# Fitting a nanobody to the iron donor protein CyaY

A tryptophan, with its broad, flat indole ring, sits on a β-strand of the iron donor protein CyaY from Myxococcia. This protein was the target for a nanobody, in which a script made replacements, always on the parent sequence, meaning the best design so far. All structures and binding effects described here were predicted by computation, and none was observed in an experiment.

Target sequence: MEEKVYRQLVDQAFARIDAAFEDADPDLAESALSQGTLTVTFNNRLRLIISPQTPVRQIWVAFRDRAWHLDHQADTGSWVDDRGQGVELYRLVEQLAHEQAGLQIRV

Starting nanobody: QVQLQESGGGLVQAGGSLRLSCAASGTFSIVYLTGWYRQAPGKERELVAGIPRDGSTVYADSVKGRFTISRDNAKNTVYLQMNSLKPEDTAVYYCAVMGVASDSGGIPDLYWGQGTQVTVSS

Predicted structure:
């Protein structure tokens, strides 16, 4: 995958996640983009860190004691972990927002 | 509070070498990534070399074979050995850790150093 295409896909993914939190109650959860990294802070102060990793063409996600390395799936437009855990980026964000903050968002 | 401090930057002629160091004050209970990022004027900050949690190493294509990241756990220090430097490597280099600081109450964050300038003259 060319770096330009990868950056466009990452920009699209980050914009999609950020937009899902724009309509959400900021007292429950808030997203922020800083230095190329997208962070979602929940009202329990836990953070979801979503970072592009250009050298490997992945999105890396960290939450508590877990981390995922996600590959883009061109046929579905999804980002799926590379270790067979069945984790998909947008569903993970929805799940964590609900579990940590009681927030029902659609990404 | 964890702080990262870079050192070893400077001015060097093309073809030369530099070794960057990053010392951390404080400790991490979990580290997802330790790495070196760089930012050239007018460009986004990008990872050039990293050590993920599994201990492997990753490099940007532009630096493979020329740069080597290493870690000395006893000194709580990460290094970037930069060989065969090119003018295109001119940037501010930032040490970064994505992790959970021991005093953070279990909250993951991305920690940055203040940056060190590397300038490669032709």
């Amino acid at each position: 995958m060319e770096e330009k295409v990868y950056r466009q896909l990452v920009d699209q993914a980050f914009a999609r996640i950020d937009a899902a939190f724009e309509d959400a109650d900021p007292d429950l959860a808030e997203s922020a983009l800083s230095q190329g990294t997208l962070t979602v802070t929940f009202n329990n102060r836990l953070r979801l860190i979503i970072s592009p990793q250009t050298p490997v063409r992945q999105i890396w996600v960290a939450f508590r004691d877990r981390a995922w390395h996600l590959d883009h799936q061109a046929d579905t437009g999804s980002w799926v972990d590379d270790r067979g855990q069945g984790v998909e980026l947008y569903r993970l964000v929805e799940q964590l927002a609900h579990e940590q903050a009681g927030l029902q968002i659609r990404v | 509070q964890v702080q990262l401090q870079e050192s070893g930057g400077g001015l060097v002629q093309a073809g030369g070498s530099l070794r960057l160091s990053c010392a951390a004050s404080g400790t991490f209970s979990i580290v997802y990534l330790t790495g070196w990022y760089r930012q050239a004027p007018g460009k986004e900050r990008e990872l050039v070399a990293g050590i993920p949690r599994d201990g492997s190493t990753v490099y940007a294509d532009s630096v493979k074979g020329r740069f080597t990241i290493s870690r000395d756990n006893a000194k709580n220090t990460v290094y970037l050995q930069m060989n065969s430097l090119k003018p295109e490597d001119t940037a501010v280099y930032y040490c970064a850790v994505m992790g959970v600081a021991s005093d953070s109450g279990g909250i993951p964050d991305l920690y940055w150093g203040q940056g060190t300038q590397v300038t490669v003259s032709s």

Residues are numbered sequentially along each chain, not by an antibody scheme.

## Design 1: L110R

L110R put a positive charge into the binder's CDR3 loop. The starting nanobody had no reliable placement on CyaY, so Leu110 had no assignable partners. Against the parent sequence, the replacement was predicted to make a poorer binder. The placement stayed uncertain, leaving no contacts to explain why.

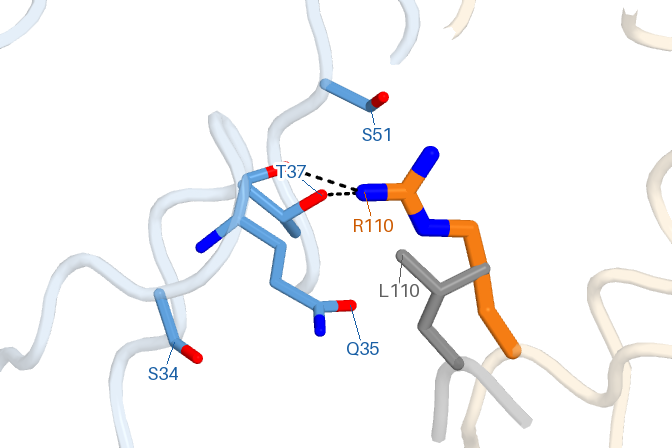
L110R near target Ser34, Gln35, Thr37 and Ser51, with the old side chain gray, the new one orange and target residues blue. Here and below, any dashes link polar atoms that lie close in one sampled model; the text goes by what most predictions agree on, which may be fewer bonds.

## Design 2: I107Y and P108F

I107Y and P108F placed aromatic rings at adjacent CDR3 positions whose partners were likewise unknown. With both in place, the target was predicted to be engaged worse than by the parent sequence. No dependable arrangement emerged to suggest a cause, and the starting sequence was kept.

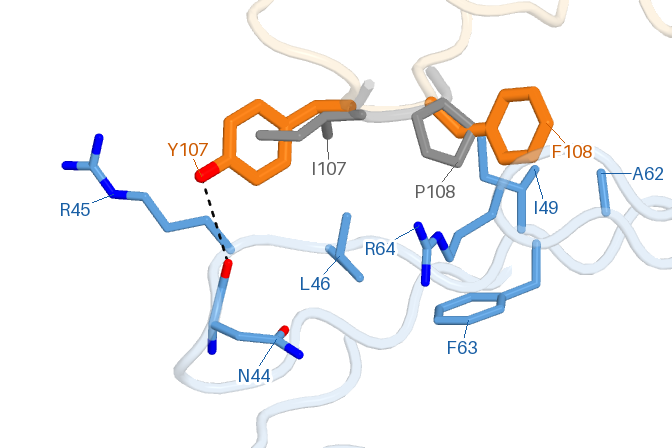
I107Y and P108F near target Leu46, Ile49, Ala62 and Phe63.

## Design 3: Y32E and V58I

Y32E introduced an acid into CDR1, and V58I lengthened a hydrophobic side chain in CDR2. Neither old residue had defined contacts. Predicted binding was enhanced, and this design became the parent sequence.

The nanobody now had a credible placement. Its Glu32 lay against target Trp60 and Ala67 and hydrogen-bonded to target His69, while its Ile58 met Val56 on a target helix. Either the polar pairing or the hydrophobic one may have helped, but their effects could not be separated.

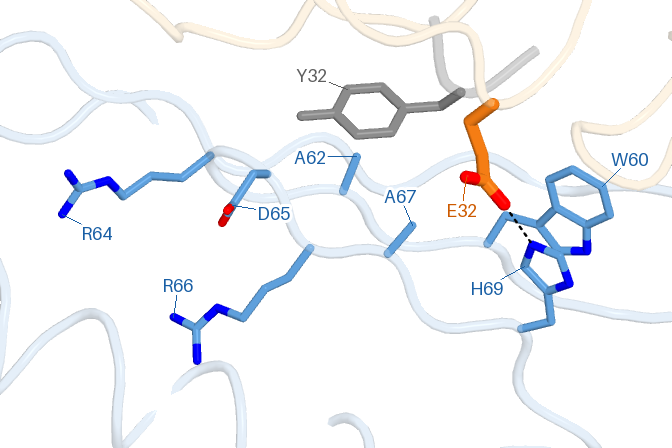
Y32E near target Trp60, Ala67 and His69.

## Design 4: I58D and D109N

I58D put a charge where the binder touched target Val56, and D109N neutralized the CDR3 acid that formed a salt bridge with target Arg47. Our calculations indicated that the pair strongly disfavored complex formation. The nanobody could no longer be placed reliably, perhaps because a hydrophobic contact and a charge pair were disrupted together.

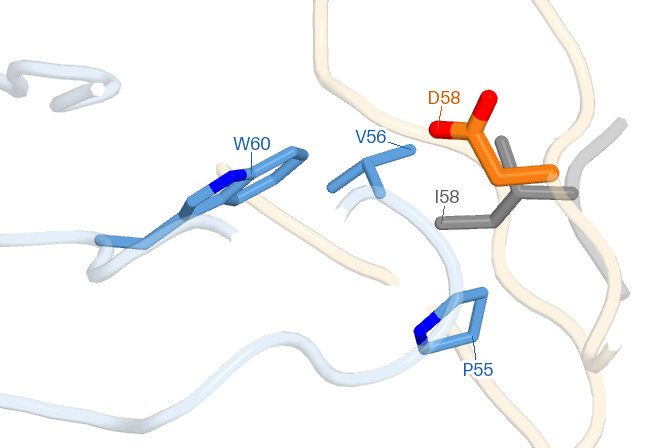
I58D near target Pro55, Val56 and Trp60.

## Design 5: D109W

D109W exchanged the acid paired with target Arg47 for a large aromatic ring. The replacement was predicted to leave binding about unchanged and was not kept. Binder Trp109 spread across target Thr39, Arg47 and Ile49, and the backbone of binder Pro108 hydrogen-bonded to that arginine. These gains plausibly offset losing the salt bridge and binder Met98's contacts with target Trp60 and Ala62.

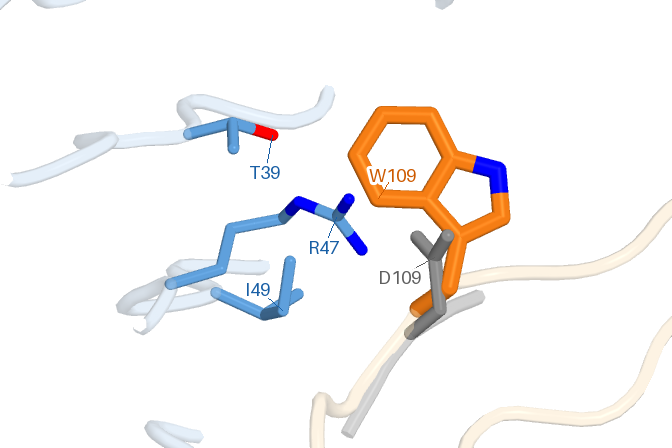
D109W near target Thr39, Arg47 and Ile49.

## Design 6: I107S

I107S shortened a CDR3 side chain that had rested on the target strand at Leu46 and Arg47. With serine in place, modelled engagement was far better, and this design became the parent sequence.

Binder Ser107 still touched target Leu46 and now hydrogen-bonded to the backbone of target Arg47. A small polar residue probably fitted this strand more comfortably than isoleucine. The gain came although binder Glu32 lost contact with target Trp60, and binder Met98 with target Trp60 and Ala62.

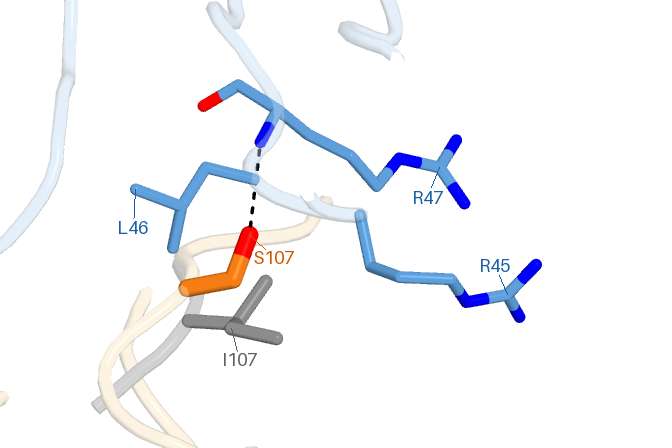
I107S near target Arg45, Leu46 and Arg47.

## Design 7: E32V and S107D

E32V removed the binder's acid beside target Ala67, while S107D replaced the serine bonded to the target's Arg47 backbone. Predicted binding was greatly diminished, and no trustworthy placement remained. A charged aspartate cannot donate a hydrogen bond from its side chain as serine can, but either replacement could have caused the loss.

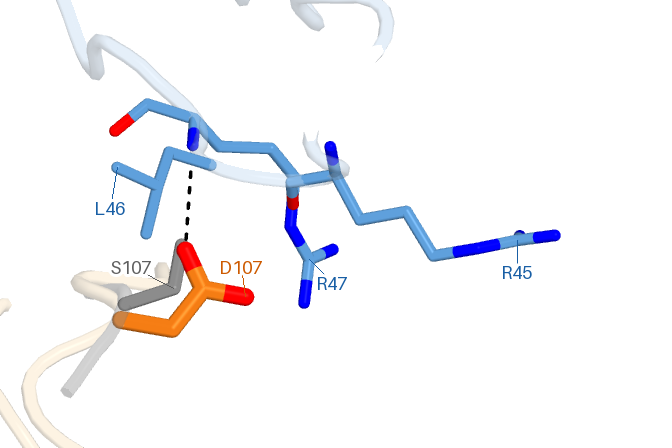
S107D near target Arg45, Leu46 and Arg47.

## Design 8: P108A

P108A replaced a CDR3 proline that touched target Ile49, Ala62 and Phe63. Our calculations indicated that it favored complex formation, and it was carried into the parent sequence.

Binder Ala108 kept target Ala62 and Phe63 as neighbors, and binder Met98 regained target Ala62, although a salt bridge between binder Glu46 and target Arg7 disappeared. Removing the rigid ring may have let the loop settle better on this nonpolar patch.

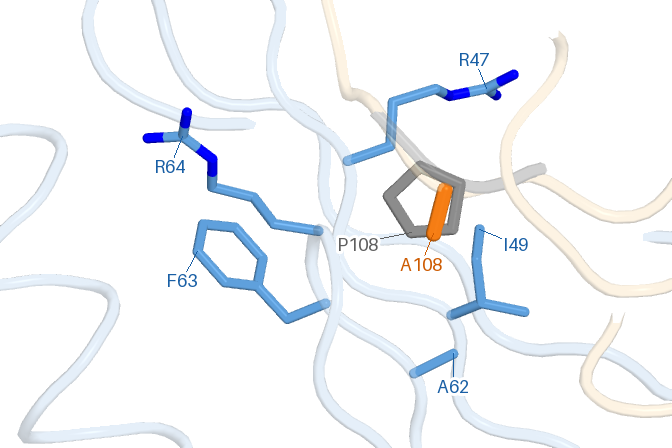
P108A near target Ile49, Ala62 and Phe63.

## Design 9: I58A

I58A trimmed the CDR2 side chain touching target Val56 to a methyl group. Against the parent sequence, it was predicted to make a much poorer binder. Binder Ala58 only grazed target Pro55 and Val56, and binder Tyr37 lost its hydrogen bond to target Gln53. Alanine was probably too short to cover this hydrophobic spot.

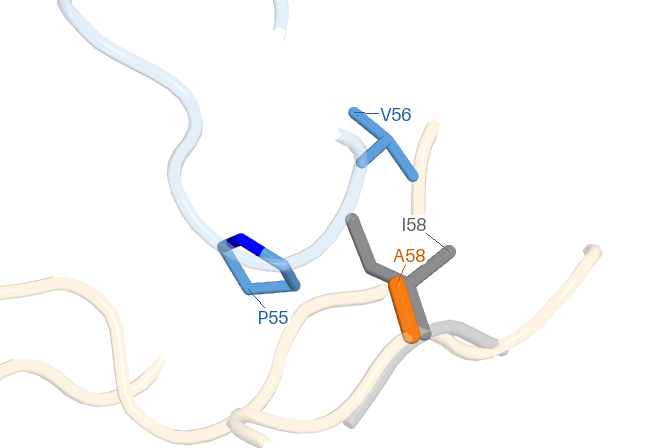
I58A near target Pro55 and Val56.

## Design 10: G105S

G105S added a side chain to a CDR3 glycine that only brushed target Leu46. With it in place, the target was predicted to be engaged about as well as before, and the parent sequence stood. Binder Ser105 found no lasting partner, suggesting a position peripheral to the interface.

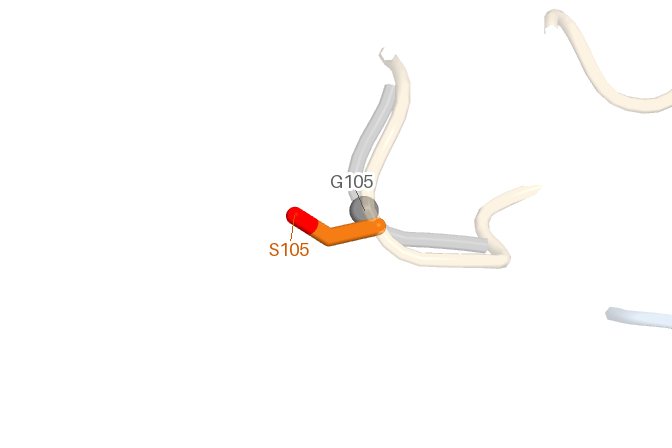
G105S, with no target residue close enough to be drawn.

## Design 11: D109V

D109V replaced the aspartate that lay against target Arg47 and paired with its charge. Computed binding was sharply diminished. Binder Val109 scarcely reached target Arg47 and Ile49. Binder Ile30 and Ala108 also parted from target Asp65 and Ala62, respectively, and binder Asp61 lost its salt bridge to target Arg57. Unlike tryptophan earlier, valine apparently offered too little surface to compensate for the missing charge.

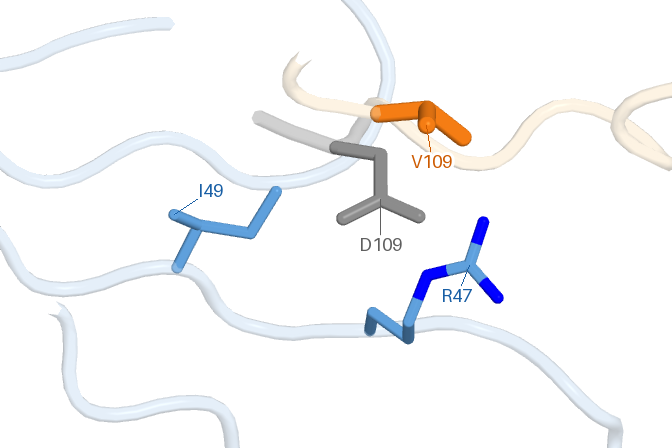
D109V near target Arg47 and Ile49.

## Design 12: L33Y

L33Y enlarged the CDR1 residue resting on target Trp60. Our calculations indicated that it strongly disfavored complex formation. Binder Tyr33 touched target Trp60 and Gln53, but binder Tyr37 lost its hydrogen bond to that glutamine, and binder Asp61 its salt bridge to target Arg57. The bulkier ring may have pushed the nanobody framework out of position.

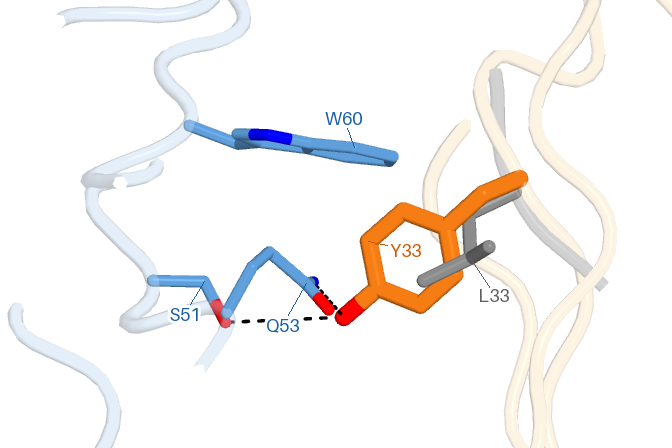
L33Y near target Ser51, Gln53 and Trp60.

## Design 13: L33R and L110Q

L33R and L110Q put polar residues in place of the leucines touching target Trp60 and Thr37, respectively. Together they were predicted to make a poorer binder than the parent sequence.

Binder Gln110 stayed on target Thr37, while binder Arg33 left the tryptophan and hydrogen-bonded to target Ser51 and Gln53. New contacts formed elsewhere, but binder Tyr37, Ile58 and Asp61 lost their earlier interactions. Giving up nonpolar contact with target Trp60 may have mattered, though neither replacement was tested alone.

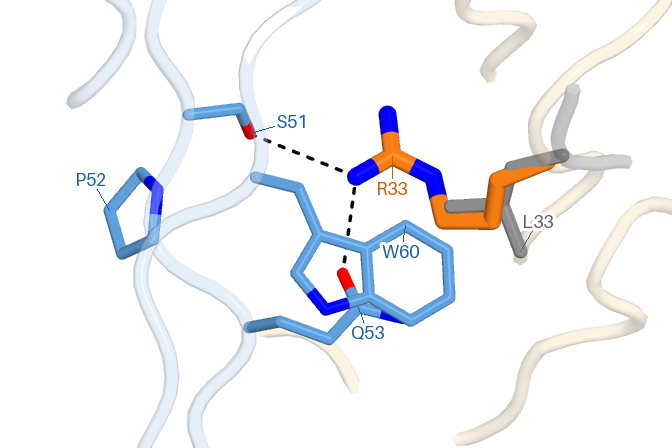
L33R near target Ser51, Gln53 and Trp60.

## Design 14: A108E

A108E put an acid where the binder's alanine met target Ala62 and Phe63. With it in place, modelled engagement was worse. Binder Glu108 kept those neighbors and reached target Ile49, but binder Met98 shifted from target Ala62 to Ile49, and binder Glu32 lost its bond to target His69. Holding a charge against nonpolar residues probably cost more than the added contact returned.

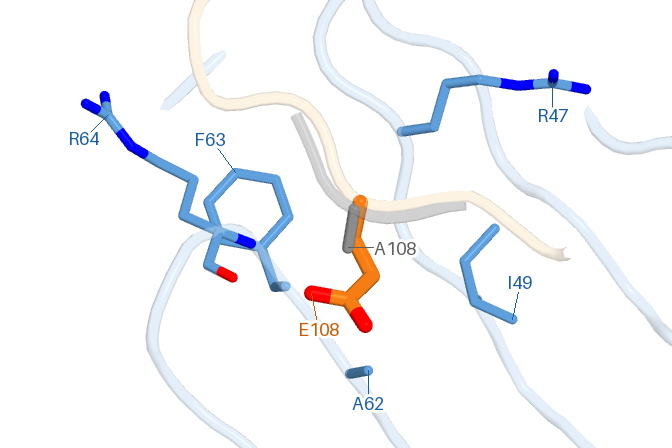
A108E near target Ile49, Ala62 and Phe63.

## Design 15: E32I and A108E

E32I replaced the glutamate that touched target Trp60 and Ala67 and bonded to His69, while A108E again changed the alanine beside target Ala62 and Phe63. Predicted binding was greatly diminished.

Binder Ile32 kept only target Ala67, binder Glu108 met target Ile49 and Ala62, and binder Ser107 lost its bond to the target backbone. The drop exceeded that of A108E alone, suggesting that isoleucine's reduced contact at position 32 added a penalty.

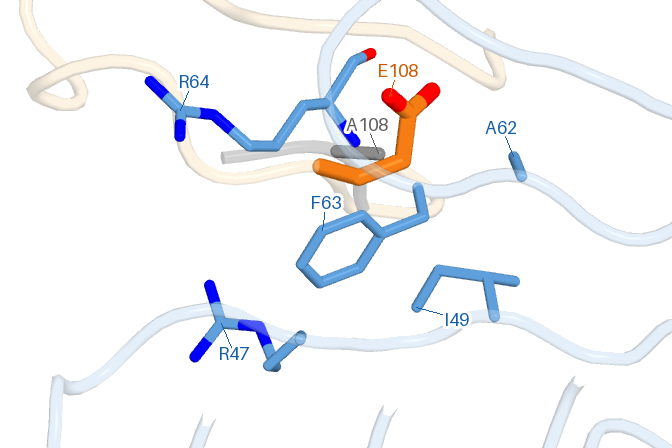
A108E near target Arg47, Ile49, Ala62 and Phe63.

## Design 16: G106N

G106N replaced a CDR3 glycine in glancing contact with target Leu46 and Arg64. Our calculations indicated that it was roughly neutral toward complex formation, and it was not kept. Binder Asn106 only skimmed those residues and target Asp65. Binder Ser107 lost its hydrogen bond to the target backbone, so serine's earlier benefit may have owed more to size than to that bond.

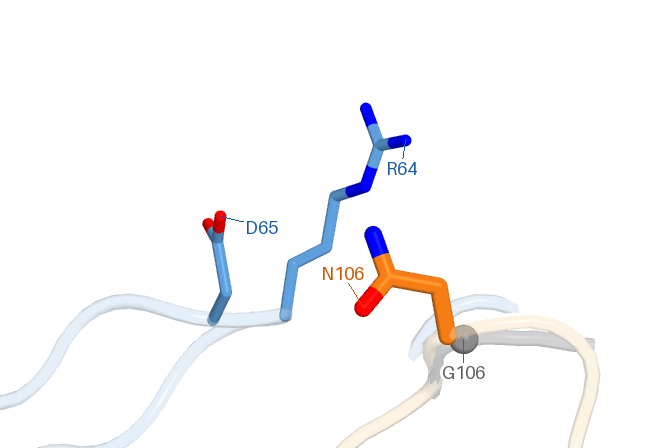
G106N near target Arg64 and Asp65.

## Design 17: A108D

A108D put a short acid in place of the alanine beside target Ala62 and Phe63. It was predicted to make a much poorer binder. Binder Asp108 touched target Ile49, Ala62 and Phe63 and hydrogen-bonded to the target's Arg64 backbone, but binder Glu32 and Met98 were disturbed as with A108E. The new bond probably could not repay the cost of stripping water from a carboxylate.

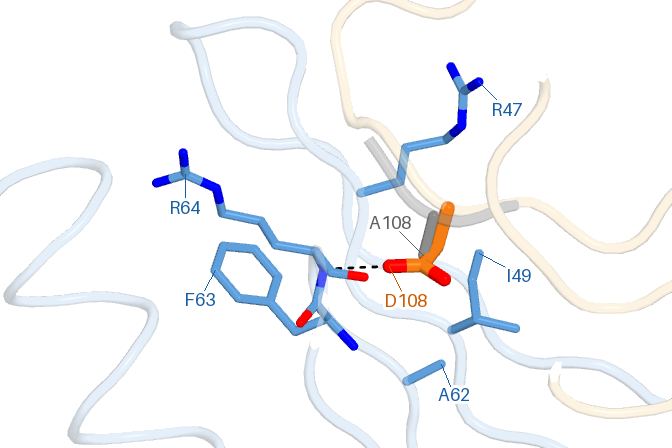
A108D near target Ile49, Ala62, Phe63 and Arg64.

## Design 18: E32F and S107T

E32F replaced the glutamate bonded to target His69, and S107T added a methyl group to the serine bonded to the target's Arg47 backbone. With both in place, predicted engagement about matched that of the parent sequence, which was retained.

Both hydrogen bonds were gone. Binder Phe32 lay along target Ala62, Asp65, Arg66 and Ala67, and binder Thr107 against target Leu46 and Arg47. Broader contact may have compensated, or one replacement may have masked the other's effect.

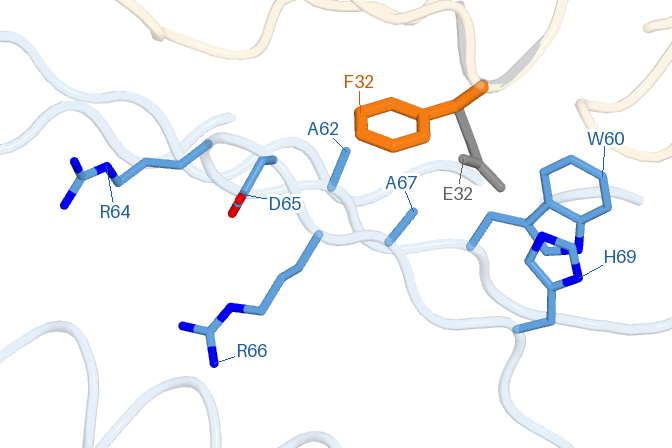
E32F near target Ala62, Asp65, Arg66, Ala67 and His69.

## Design 19: S107W

S107W put the largest side chain where the binder's serine met target Leu46 and the Arg47 backbone. Computed binding was greatly diminished. Binder Trp107 touched target Leu46 and Arg64 without the backbone bond, and binder Arg45 lost its hydrogen bond to target Gln35. New links from binder Ala108 to target Arg64 and binder Glu46 to target Arg7 did not compensate, probably because the ring was too bulky for a close fit along the strand.

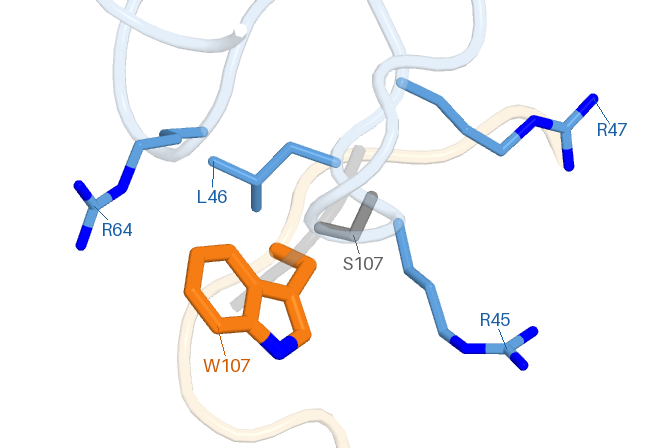
S107W near target Leu46, Arg47 and Arg64.

## What the predictions favored for CyaY

Design 8 was the best overall, carrying Y32E, V58I, I107S and P108A. It had a confidently modelled interface and was predicted to bind far better than the starting nanobody.

Final nanobody: QVQLQESGGGLVQAGGSLRLSCAASGTFSIVELTGWYRQAPGKERELVAGIPRDGSTIYADSVKGRFTISRDNAKNTVYLQMNSLKPEDTAVYYCAVMGVASDSGGSADLYWGQGTQVTVSS

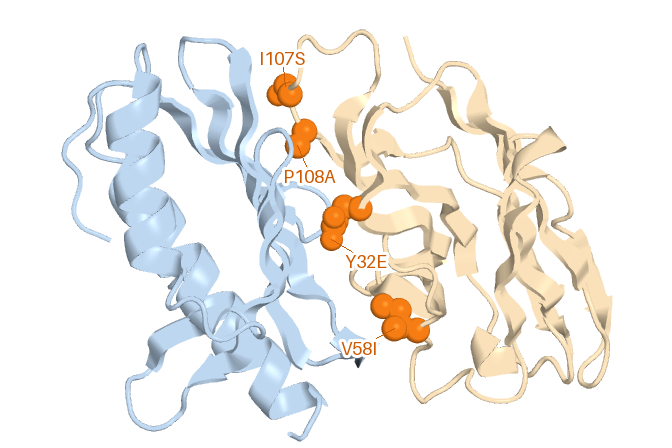
The final complex, with the target pale blue, the binder pale orange and side chains that differ from the start as orange spheres.

In the binder's CDR3, the predictions favored small, uncharged residues: serine at 107 beside target Leu46 and Arg47, and alanine at 108 against target Ala62 and Phe63. Position 109 appeared to need substantial contact with target Arg47, through aspartate's salt bridge or, in an earlier parent sequence, tryptophan's broad face.

Around target Trp60 and Val56, they favored hydrophobic side chains of the appropriate size, leucine at binder position 33 and isoleucine at 58. Glutamate at 32 suited target His69, although it was never changed alone and phenylalanine was tolerated alongside S107T. The framework links from binder Tyr37 to target Gln53 and binder Asp61 to target Arg57 looked worth preserving, since several poorer designs lost them.

The replacements at binder positions 105 and 106 made little predicted difference. The predictions argued against tryptophan at 107, acids at 108, valine at 109, tyrosine at 33 and alanine at 58, even where these brought new contacts.